The starting design is an antibody Fv modelled against a largely helical, methionine-rich surface of polyhydroxyalkanoic acid synthase from Burkholderiales. The target sequence may cover just one domain of the enzyme.

Target: MSDVKFSQAHTLGLEKARELAKQWAEDSAKKMGLECKHTEGADQDTITFERMGVNGLMTVTGTSFDLDVKLGMMMKAFKPMIESEIAKNLGRIIDKASGKA

Starting design: VH: DVQLQESGPSLVKPSQTLSLTCSVTGDSITESAWSWIRKFPGNRLEYMGFVLFDGMPFYNPSLKSRISITRDTSKNQYYLDLNSVTTEDTATYYCANFLKYYWGQGTLVTVSA VL: DIVLTQSPATLSVTPGNSVSLSCRASQSVSKLLHWYQQKSHESPRLLIKYASTLQSGIPSRFSGSGSGTDFTLSINSVETEDFGMYFCQQVSIFLSTFGGGTKLEIK

The predicted pose of the binder on its target:
Amino acid sequence: MSDVKFSQAHTLGLEKARELAKQWAEDSAKKMGLECKHTEGADQDTITFERMGVNGLMTVTGTSFDLDVKLGMMMKAFKPMIESEIAKNLGRIIDKASGKA
Amino acid sequence: DVQLQESGPSLVKPSQTLSLTCSVTGDSITESAWSWIRKFPGNRLEYMGFVLFDGMPFYNPSLKSRISITRDTSKNQYYLDLNSVTTEDTATYYCANFLKYYWGQGTLVTVSA
Amino acid sequence: DIVLTQSPATLSVTPGNSVSLSCRASQSVSKLLHWYQQKSHESPRLLIKYASTLQSGIPSRFSGSGSGTDFTLSINSVETEDFGMYFCQQVSIFLSTFGGGTKLEIK
């Protein structure tokens, strides 16, 4: 059971979405101290990420980003802020790539 | 009962490092998140940053080249270091618990030649 | 940064009357906004968390409303101990910010 679920539709196609997810993962690793592993597939990618108190999975397809995060007990108190931060950060990157800036 | 108490110098010269200590009683700094916030003359509040339960800090980007928030879990204390201060850093500095909304009493630090 | 604009800067009221204080965000903060009271020579005191949840120990004459960008703190039948500064704080991103404050003073 995930503590945070986030889903964002897009029209970028897998190859463009993959590059944005990689950028998102690199930025998140620096900002939050996450270790990330990116696995590319033919019709979808997965990115796992973790630190003490956070374990997450992003699934990247040609039409969506889907994120599931499990939070340790002490991180659960930050859930509303984590949800808001994820939504704003991923939305910003998608908007930039689609020319909305 | 959770109590936070700031300590440190009340006067710092320009270009020096401002160093403050927050002593926490009634709760462990290895839980939750622990913040530094300052109030400038004129009542403007600025969130400076916090340290998480595992010691990972988050800093206000406007301060990130000058700020360090660290801790000593054996003393149940966390610290603010602000480098290269100017008179614009004159403020009342508060330590605060991010999730439980406890604040220290605040300490005025004046930066003056 | 998310800028919070509080209005009015100063509000004069006769005890017994009701008031409303405004906080407007430069971008949506959902319901992730807190209200604090700060009296002279005291540290801030949490009144309302998450826009509308009354903090334990705070009198029921305080209430909060709003979502997104527009938020209101209401005080029904102001009492003399309510005079002081009021600040809003957004916690929608790791870089939290505060409004400039509203001073509530006796008329």

All structures and binding effects here are computed predictions, not laboratory results. Binder residues are marked HC (heavy chain) or LC (light chain), and unmarked residues belong to the target. Numbering runs sequentially along each chain rather than following an antibody scheme.

The heavy chain gathers HC A33, HC L52, HC F98 and HC L99 around the target's F78, while HC F53 covers M74 and M75 and HC D54 forms a salt bridge with R51. On the light side, LC L32 rests on P80, LC I93 and LC F94 lie against E85, and hydrogen bonds reach S84, E85 and K88. Each variant is built on the best design so far, the incumbent, and compared with it.

## Variant 1: HC D54Y

Q: What happens when HC D54Y puts a tyrosine in place of an aspartate in CDR-H2?

A: The variant scores far below the starting design. The aspartate pairs with R51 and leans on M52, whereas the tyrosine version cannot be placed reliably on the target. Losing the negative charge is a plausible cause, as is the added bulk.

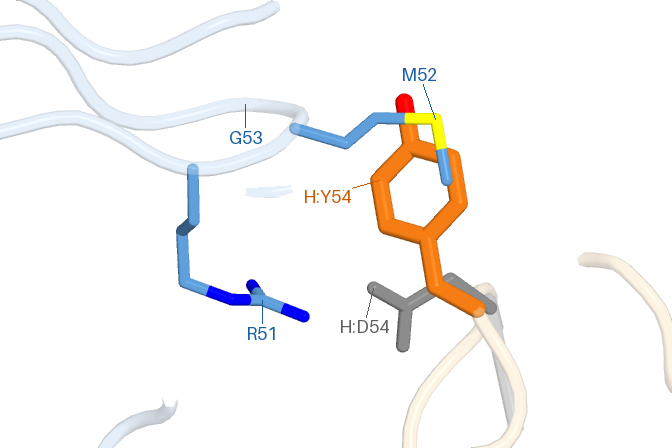
HC D54Y is laid onto the earlier pose, with the old side chain in gray, the new one in orange and target residues R51, M52 and G53 in blue. Only one of the repeated predictions is pictured each time, with dashes for its possible hydrogen bonds; a bond that most other predictions lack is treated as absent in the text.

## Variant 2: LC Q27W+S92Y

Q: How does the design fare with LC Q27W+S92Y, which adds aromatic rings to CDR-L1 and CDR-L3?

A: Predicted binding is greatly reduced. In the incumbent, LC Q27 hydrogen-bonds to K88 and LC S92 has a backbone hydrogen bond with S84. The variant yields no trustworthy complex. Large rings may crowd this polar edge, though neither mutation can be blamed individually.

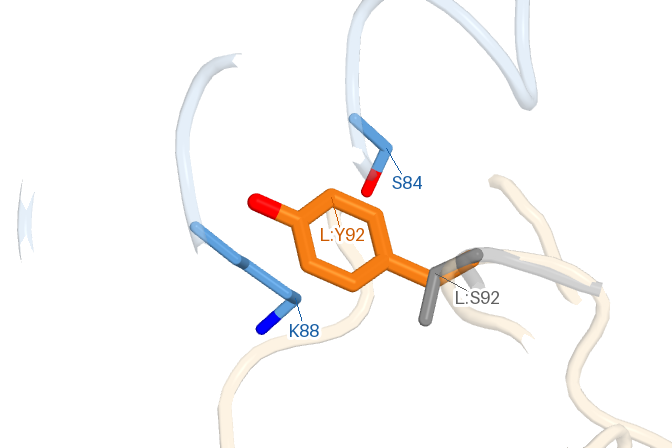
LC S92Y is overlaid on the earlier pose beside target S84 and K88.

## Variant 3: HC F98D

Q: What does HC F98D, phenylalanine to aspartate in CDR-H3, do?

A: It is strongly disfavored by the calculation. The phenylalanine sits against F78 and M81, and without it no dependable binding arrangement emerges. Aspartate probably both removes hydrophobic surface and brings a charge that is costly to bury among nonpolar neighbours.

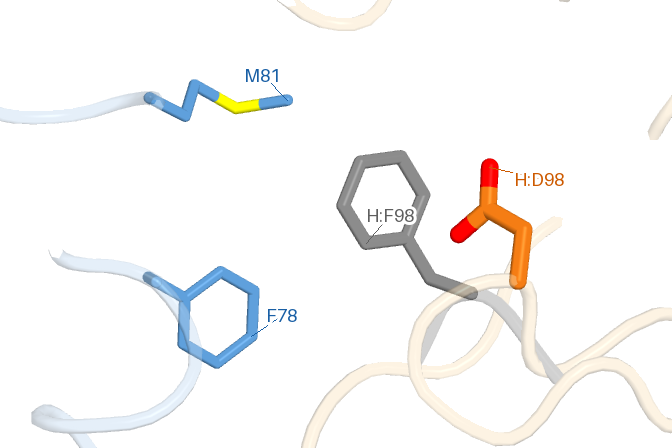
HC F98D is placed on the earlier pose with target F78 and M81.

## Variant 4: HC L99W + LC I93P

Q: What comes of changing both third CDR loops with HC L99W + LC I93P?

A: The modelled interface deteriorates sharply. HC L99 normally meets A77 and F78, and LC I93 meets E85 and K88, but the variant's position is too uncertain to assign contacts. Tryptophan may be too large, proline may distort its loop, or both. The starting design remains the incumbent.

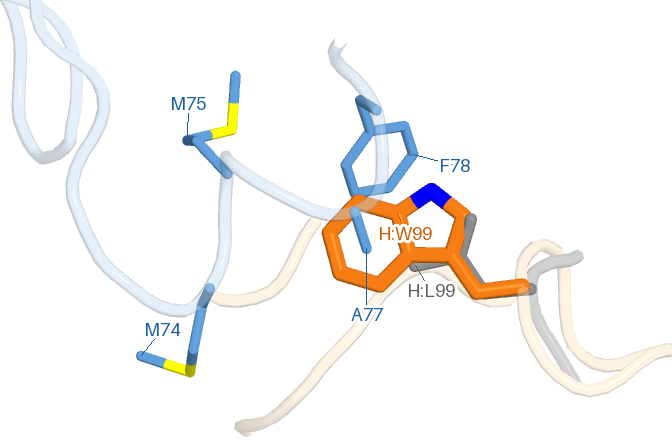
HC L99W is superimposed on the earlier pose among target M74, M75, A77 and F78.

## Variant 5: HC M56L+F98Y

Q: How does HC M56L+F98Y, a leucine in CDR-H2 and a tyrosine in CDR-H3, compare?

A: It scores above the starting design and becomes the incumbent. HC L56 keeps the methionine's contact with M32 but not with G33, and HC Y98 still holds a ring against F78 and M81.

Elsewhere, LC Y50 now reaches P80, LC V91 reaches M81 and LC I93 reaches F78. HC A33 leaves F78, and the backbone hydrogen bonds from LC S28 to K88 and LC S92 to S84 disappear. Broader hydrophobic packing seems to outweigh these losses, but the credit cannot be divided between the mutations.

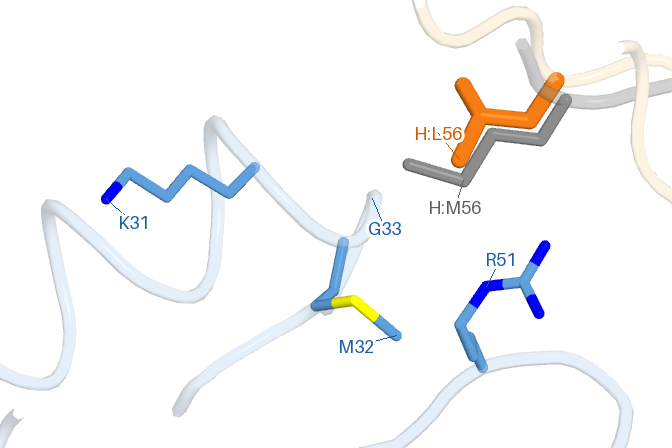
HC M56L is shown with target K31, M32, G33 and R51.

## Variant 6: LC L32N

Q: What is the effect of LC L32N, leucine to asparagine in CDR-L1?

A: The variant is far inferior by the score. In the incumbent the leucine covers P80 and M81, while the asparagine version finds no convincing fit. The side chains are similar in size, which suggests that the amide's polarity is the trouble on this greasy patch.

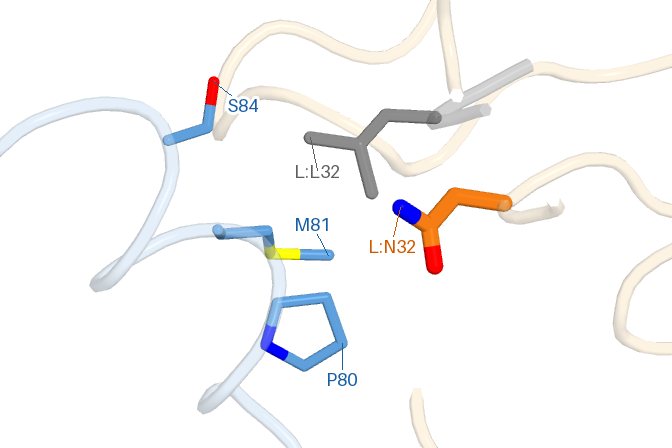
LC L32N appears beside target P80, M81 and S84.

## Variant 7: LC Q55E

Q: Does adding a negative charge to CDR-L2 with LC Q55E matter?

A: Predicted binding is essentially unchanged, and the incumbent stays. Neither glutamine nor glutamate keeps in touch with the target. HC L56 and HC F58 both lose contact with M32 at no clear cost, hinting that those contacts are peripheral.

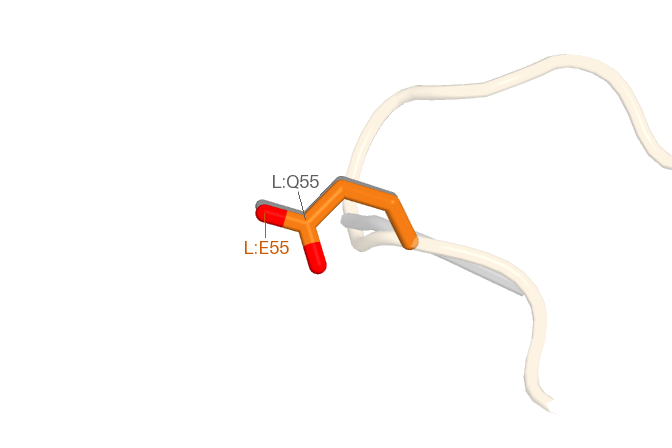
LC Q55E is shown with no target residue close enough to draw.

## Variant 8: LC S92A

Q: What follows when LC S92A removes a hydroxyl from CDR-L3?

A: The variant scores below the incumbent. The serine only grazes M81 and E85, whereas alanine restores the backbone hydrogen bond to S84. The bond from LC S28 to K88 also returns, HC A33 regains F78 and HC F58 meets K31.

In exchange, HC E31 loses M74, LC Y50 loses P80 and LC I93 loses F78. This partly reverses the rearrangement in variant 5, again suggesting that the packing is worth more than those hydrogen bonds.

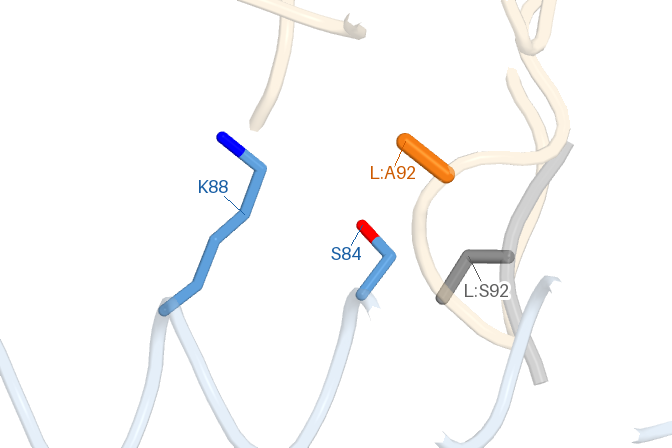
LC S92A is shown near target S84 and K88, with the old binder laid onto the new pose.

## Variant 9: HC D54E

Q: How is HC D54E, which lengthens the CDR-H2 acid by one methylene, received?

A: Predicted binding is sharply reduced. The aspartate bridges to R51, and although glutamate has the same charge, its complex cannot be modelled with confidence. Charge alone therefore seems insufficient, and the carboxylate probably needs aspartate's shorter reach.

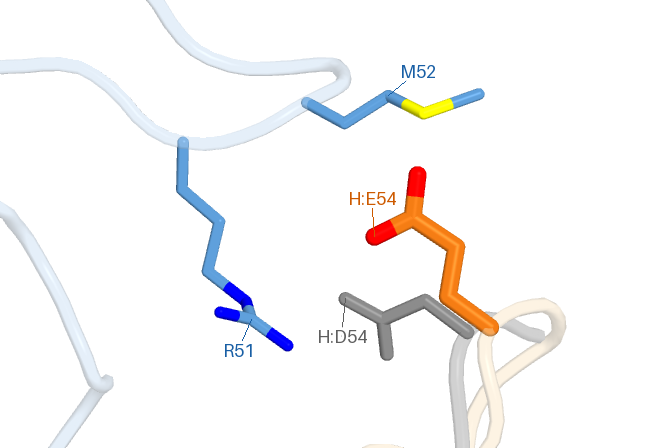
HC D54E is drawn next to target R51 and M52.

## Variant 10: LC L95H

Q: What about LC L95H, leucine to histidine in CDR-L3?

A: The calculation favors it, and it joins HC M56L+F98Y in the incumbent. Neither side chain makes a lasting contact with the target, but HC F50 newly settles against F78. The histidine may act indirectly by adjusting neighbouring loops, although the contacts do not show how.

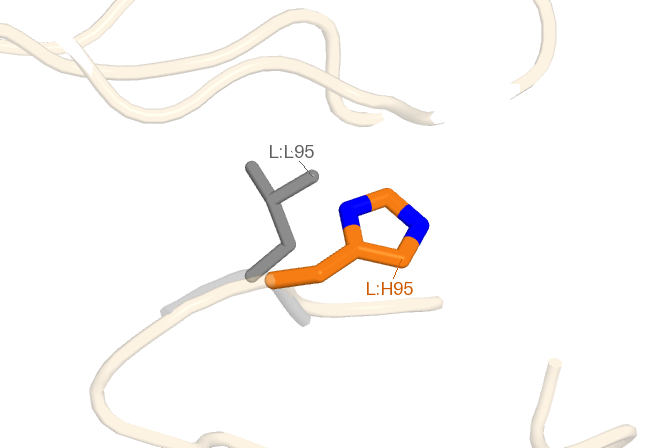
LC L95H is pictured without target residues, as none lies near enough.

## Variant 11: LC I93L

Q: Does moving a side-chain branch in CDR-L3, through LC I93L, make a difference?

A: The variant scores about level with the incumbent and is not carried forward. Isoleucine touches M32, F78, M81, I82 and E85, and leucine retains all but M81. Either aliphatic shape appears able to fill this space.

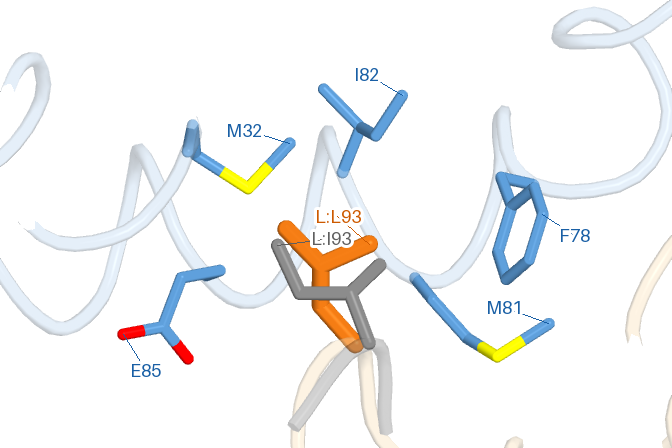
LC I93L sits among target M32, F78, M81, I82 and E85.

## Variant 12: LC L32D

Q: What does an aspartate in CDR-L1, LC L32D, bring?

A: The modelled interface deteriorates severely. Leucine's contacts with P80 and M81 give way to a complex with no reliable orientation. As with asparagine, the likely problem is a polar group facing a nonpolar surface, this time with a full charge to strip of water.

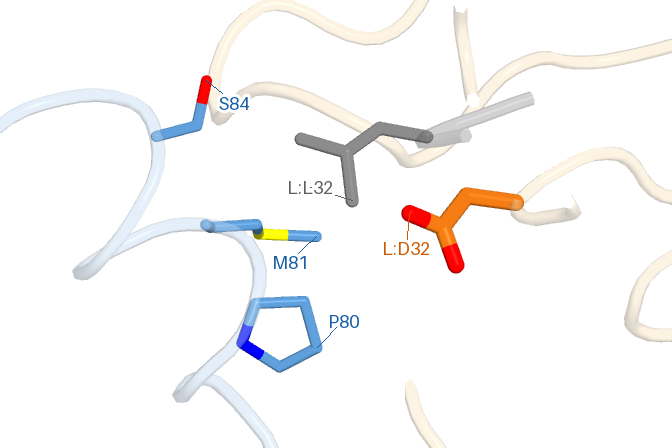
LC L32D is displayed with target P80, M81 and S84.

## Variant 13: HC D54W

Q: How does a tryptophan in CDR-H2, HC D54W, perform?

A: It scores far below the incumbent. The acid that pairs with R51 is gone, and no credible binding mode takes over. Taken with tyrosine and glutamate, this points to a site that needs a side chain both short and negatively charged.

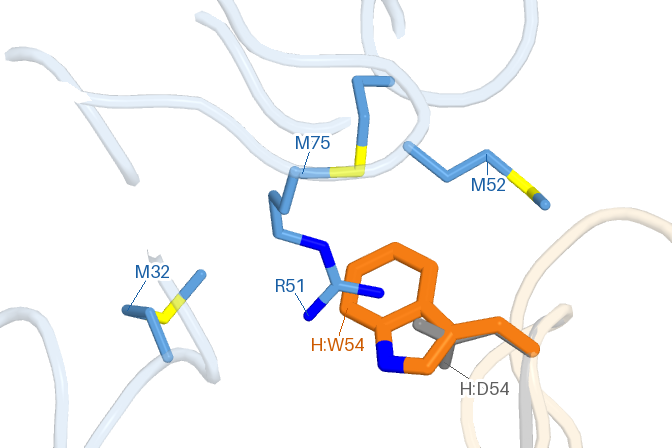
HC D54W is laid onto the earlier pose near target M32, R51, M52 and M75.

## Variant 14: HC F50Y

Q: What happens when HC F50Y adds a hydroxyl to a CDR-H2 ring?

A: Predicted binding is improved, making this the incumbent. Tyrosine lies against F78 just as phenylalanine does, so the aromatic pairing survives. The hydroxyl might help position the ring, but the contacts themselves do not explain the gain.

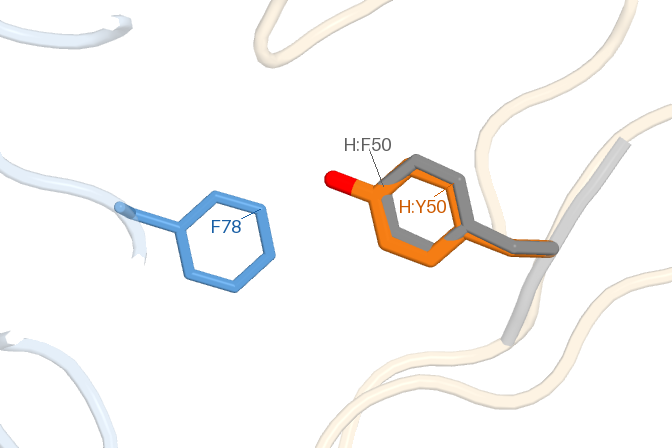
HC F50Y is shown beside target F78.

## Variant 15: LC S30N+F94M

Q: Where does LC S30N+F94M, an asparagine in CDR-L1 and a methionine in CDR-L3, leave the design?

A: It is inferior by the score. LC N30, like the serine, only brushes S84. LC M94 keeps the phenylalanine's contacts with K31 and M32, adds M81, and exchanges packing against E85 for a backbone hydrogen bond.

Hydrogen bonds also form from LC S28 to K88 and from LC S92 to S84 and K88. Meanwhile HC Y50 loses F78, HC F58 loses M32 and HC Y98 loses M81. Polar gains once more seem not to repay lost packing, though the responsible mutation is not isolated.

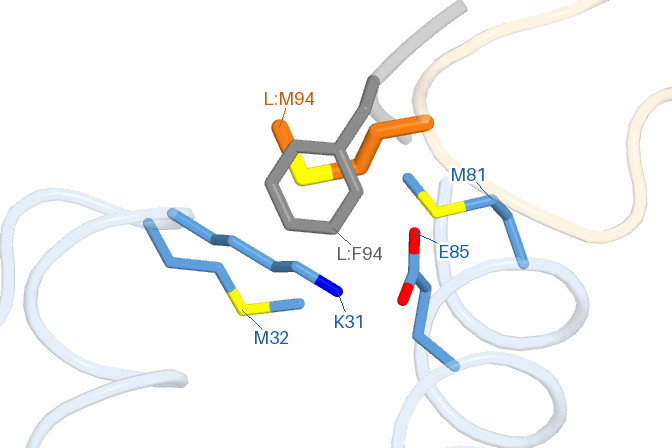
LC F94M appears with target K31, M32, M81 and E85.

## Variant 16: HC F58W + LC Y50H

Q: What results from HC F58W + LC Y50H, a larger ring in CDR-H2 and a smaller one in CDR-L2?

A: The pair is heavily disfavored by the calculation. HC F58 rests on M32, but the tryptophan finds no stable partner. LC Y50 covers P80, which the histidine merely skims. HC Y50 also loses F78, HC L56 loses M32 and LC I93 loses M81. The fit appears to loosen across both chains, and either mutation could be the cause.

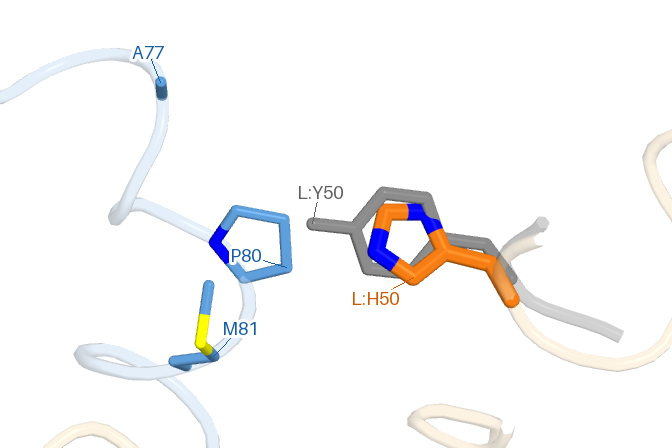
LC Y50H is drawn with target A77, P80 and M81.

## The final design and what the target wants

The best design is variant 14, carrying HC F50Y+M56L+F98Y and LC L95H. It scores far above the start, and its interface is predicted with moderate confidence.

Final design: VH: DVQLQESGPSLVKPSQTLSLTCSVTGDSITESAWSWIRKFPGNRLEYMGYVLFDGLPFYNPSLKSRISITRDTSKNQYYLDLNSVTTEDTATYYCANYLKYYWGQGTLVTVSA VL: DIVLTQSPATLSVTPGNSVSLSCRASQSVSKLLHWYQQKSHESPRLLIKYASTLQSGIPSRFSGSGSGTDFTLSINSVETEDFGMYFCQQVSIFHSTFGGGTKLEIK

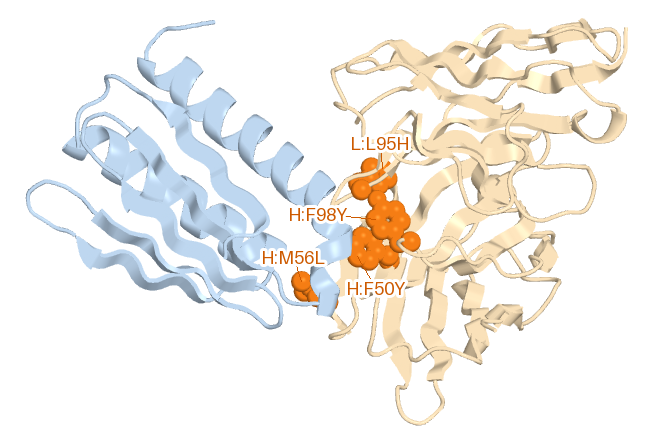
The whole final complex has the target in pale blue and the binder in pale orange, with side chains that differ from the start as orange spheres.

The predictions favor a close hydrophobic fit around the target's F78, P80 and M81. Tyrosines at HC 50, HC 98 and LC 50 supply the rings, while HC L52, HC L99, LC L32 and LC V91 supply aliphatic surface. LC 93 accepts isoleucine or leucine. On the flanks, HC F53 covers M52, M74 and M75, and LC F94 lies against K31, M32 and E85. Opposite R51, the calculation prefers aspartate at HC 54 to every replacement tried, even glutamate. It also prefers histidine to leucine at LC 95, despite the lack of a steady target contact.

The predictions argue against polar or acidic replacements for LC L32, an acid at HC 98, and giving up core packing for hydrogen bonds to S84 and K88. Extra bulk also calls for caution: every variant that introduces tryptophan scores far below its incumbent, although only at HC 54 is that change tested alone.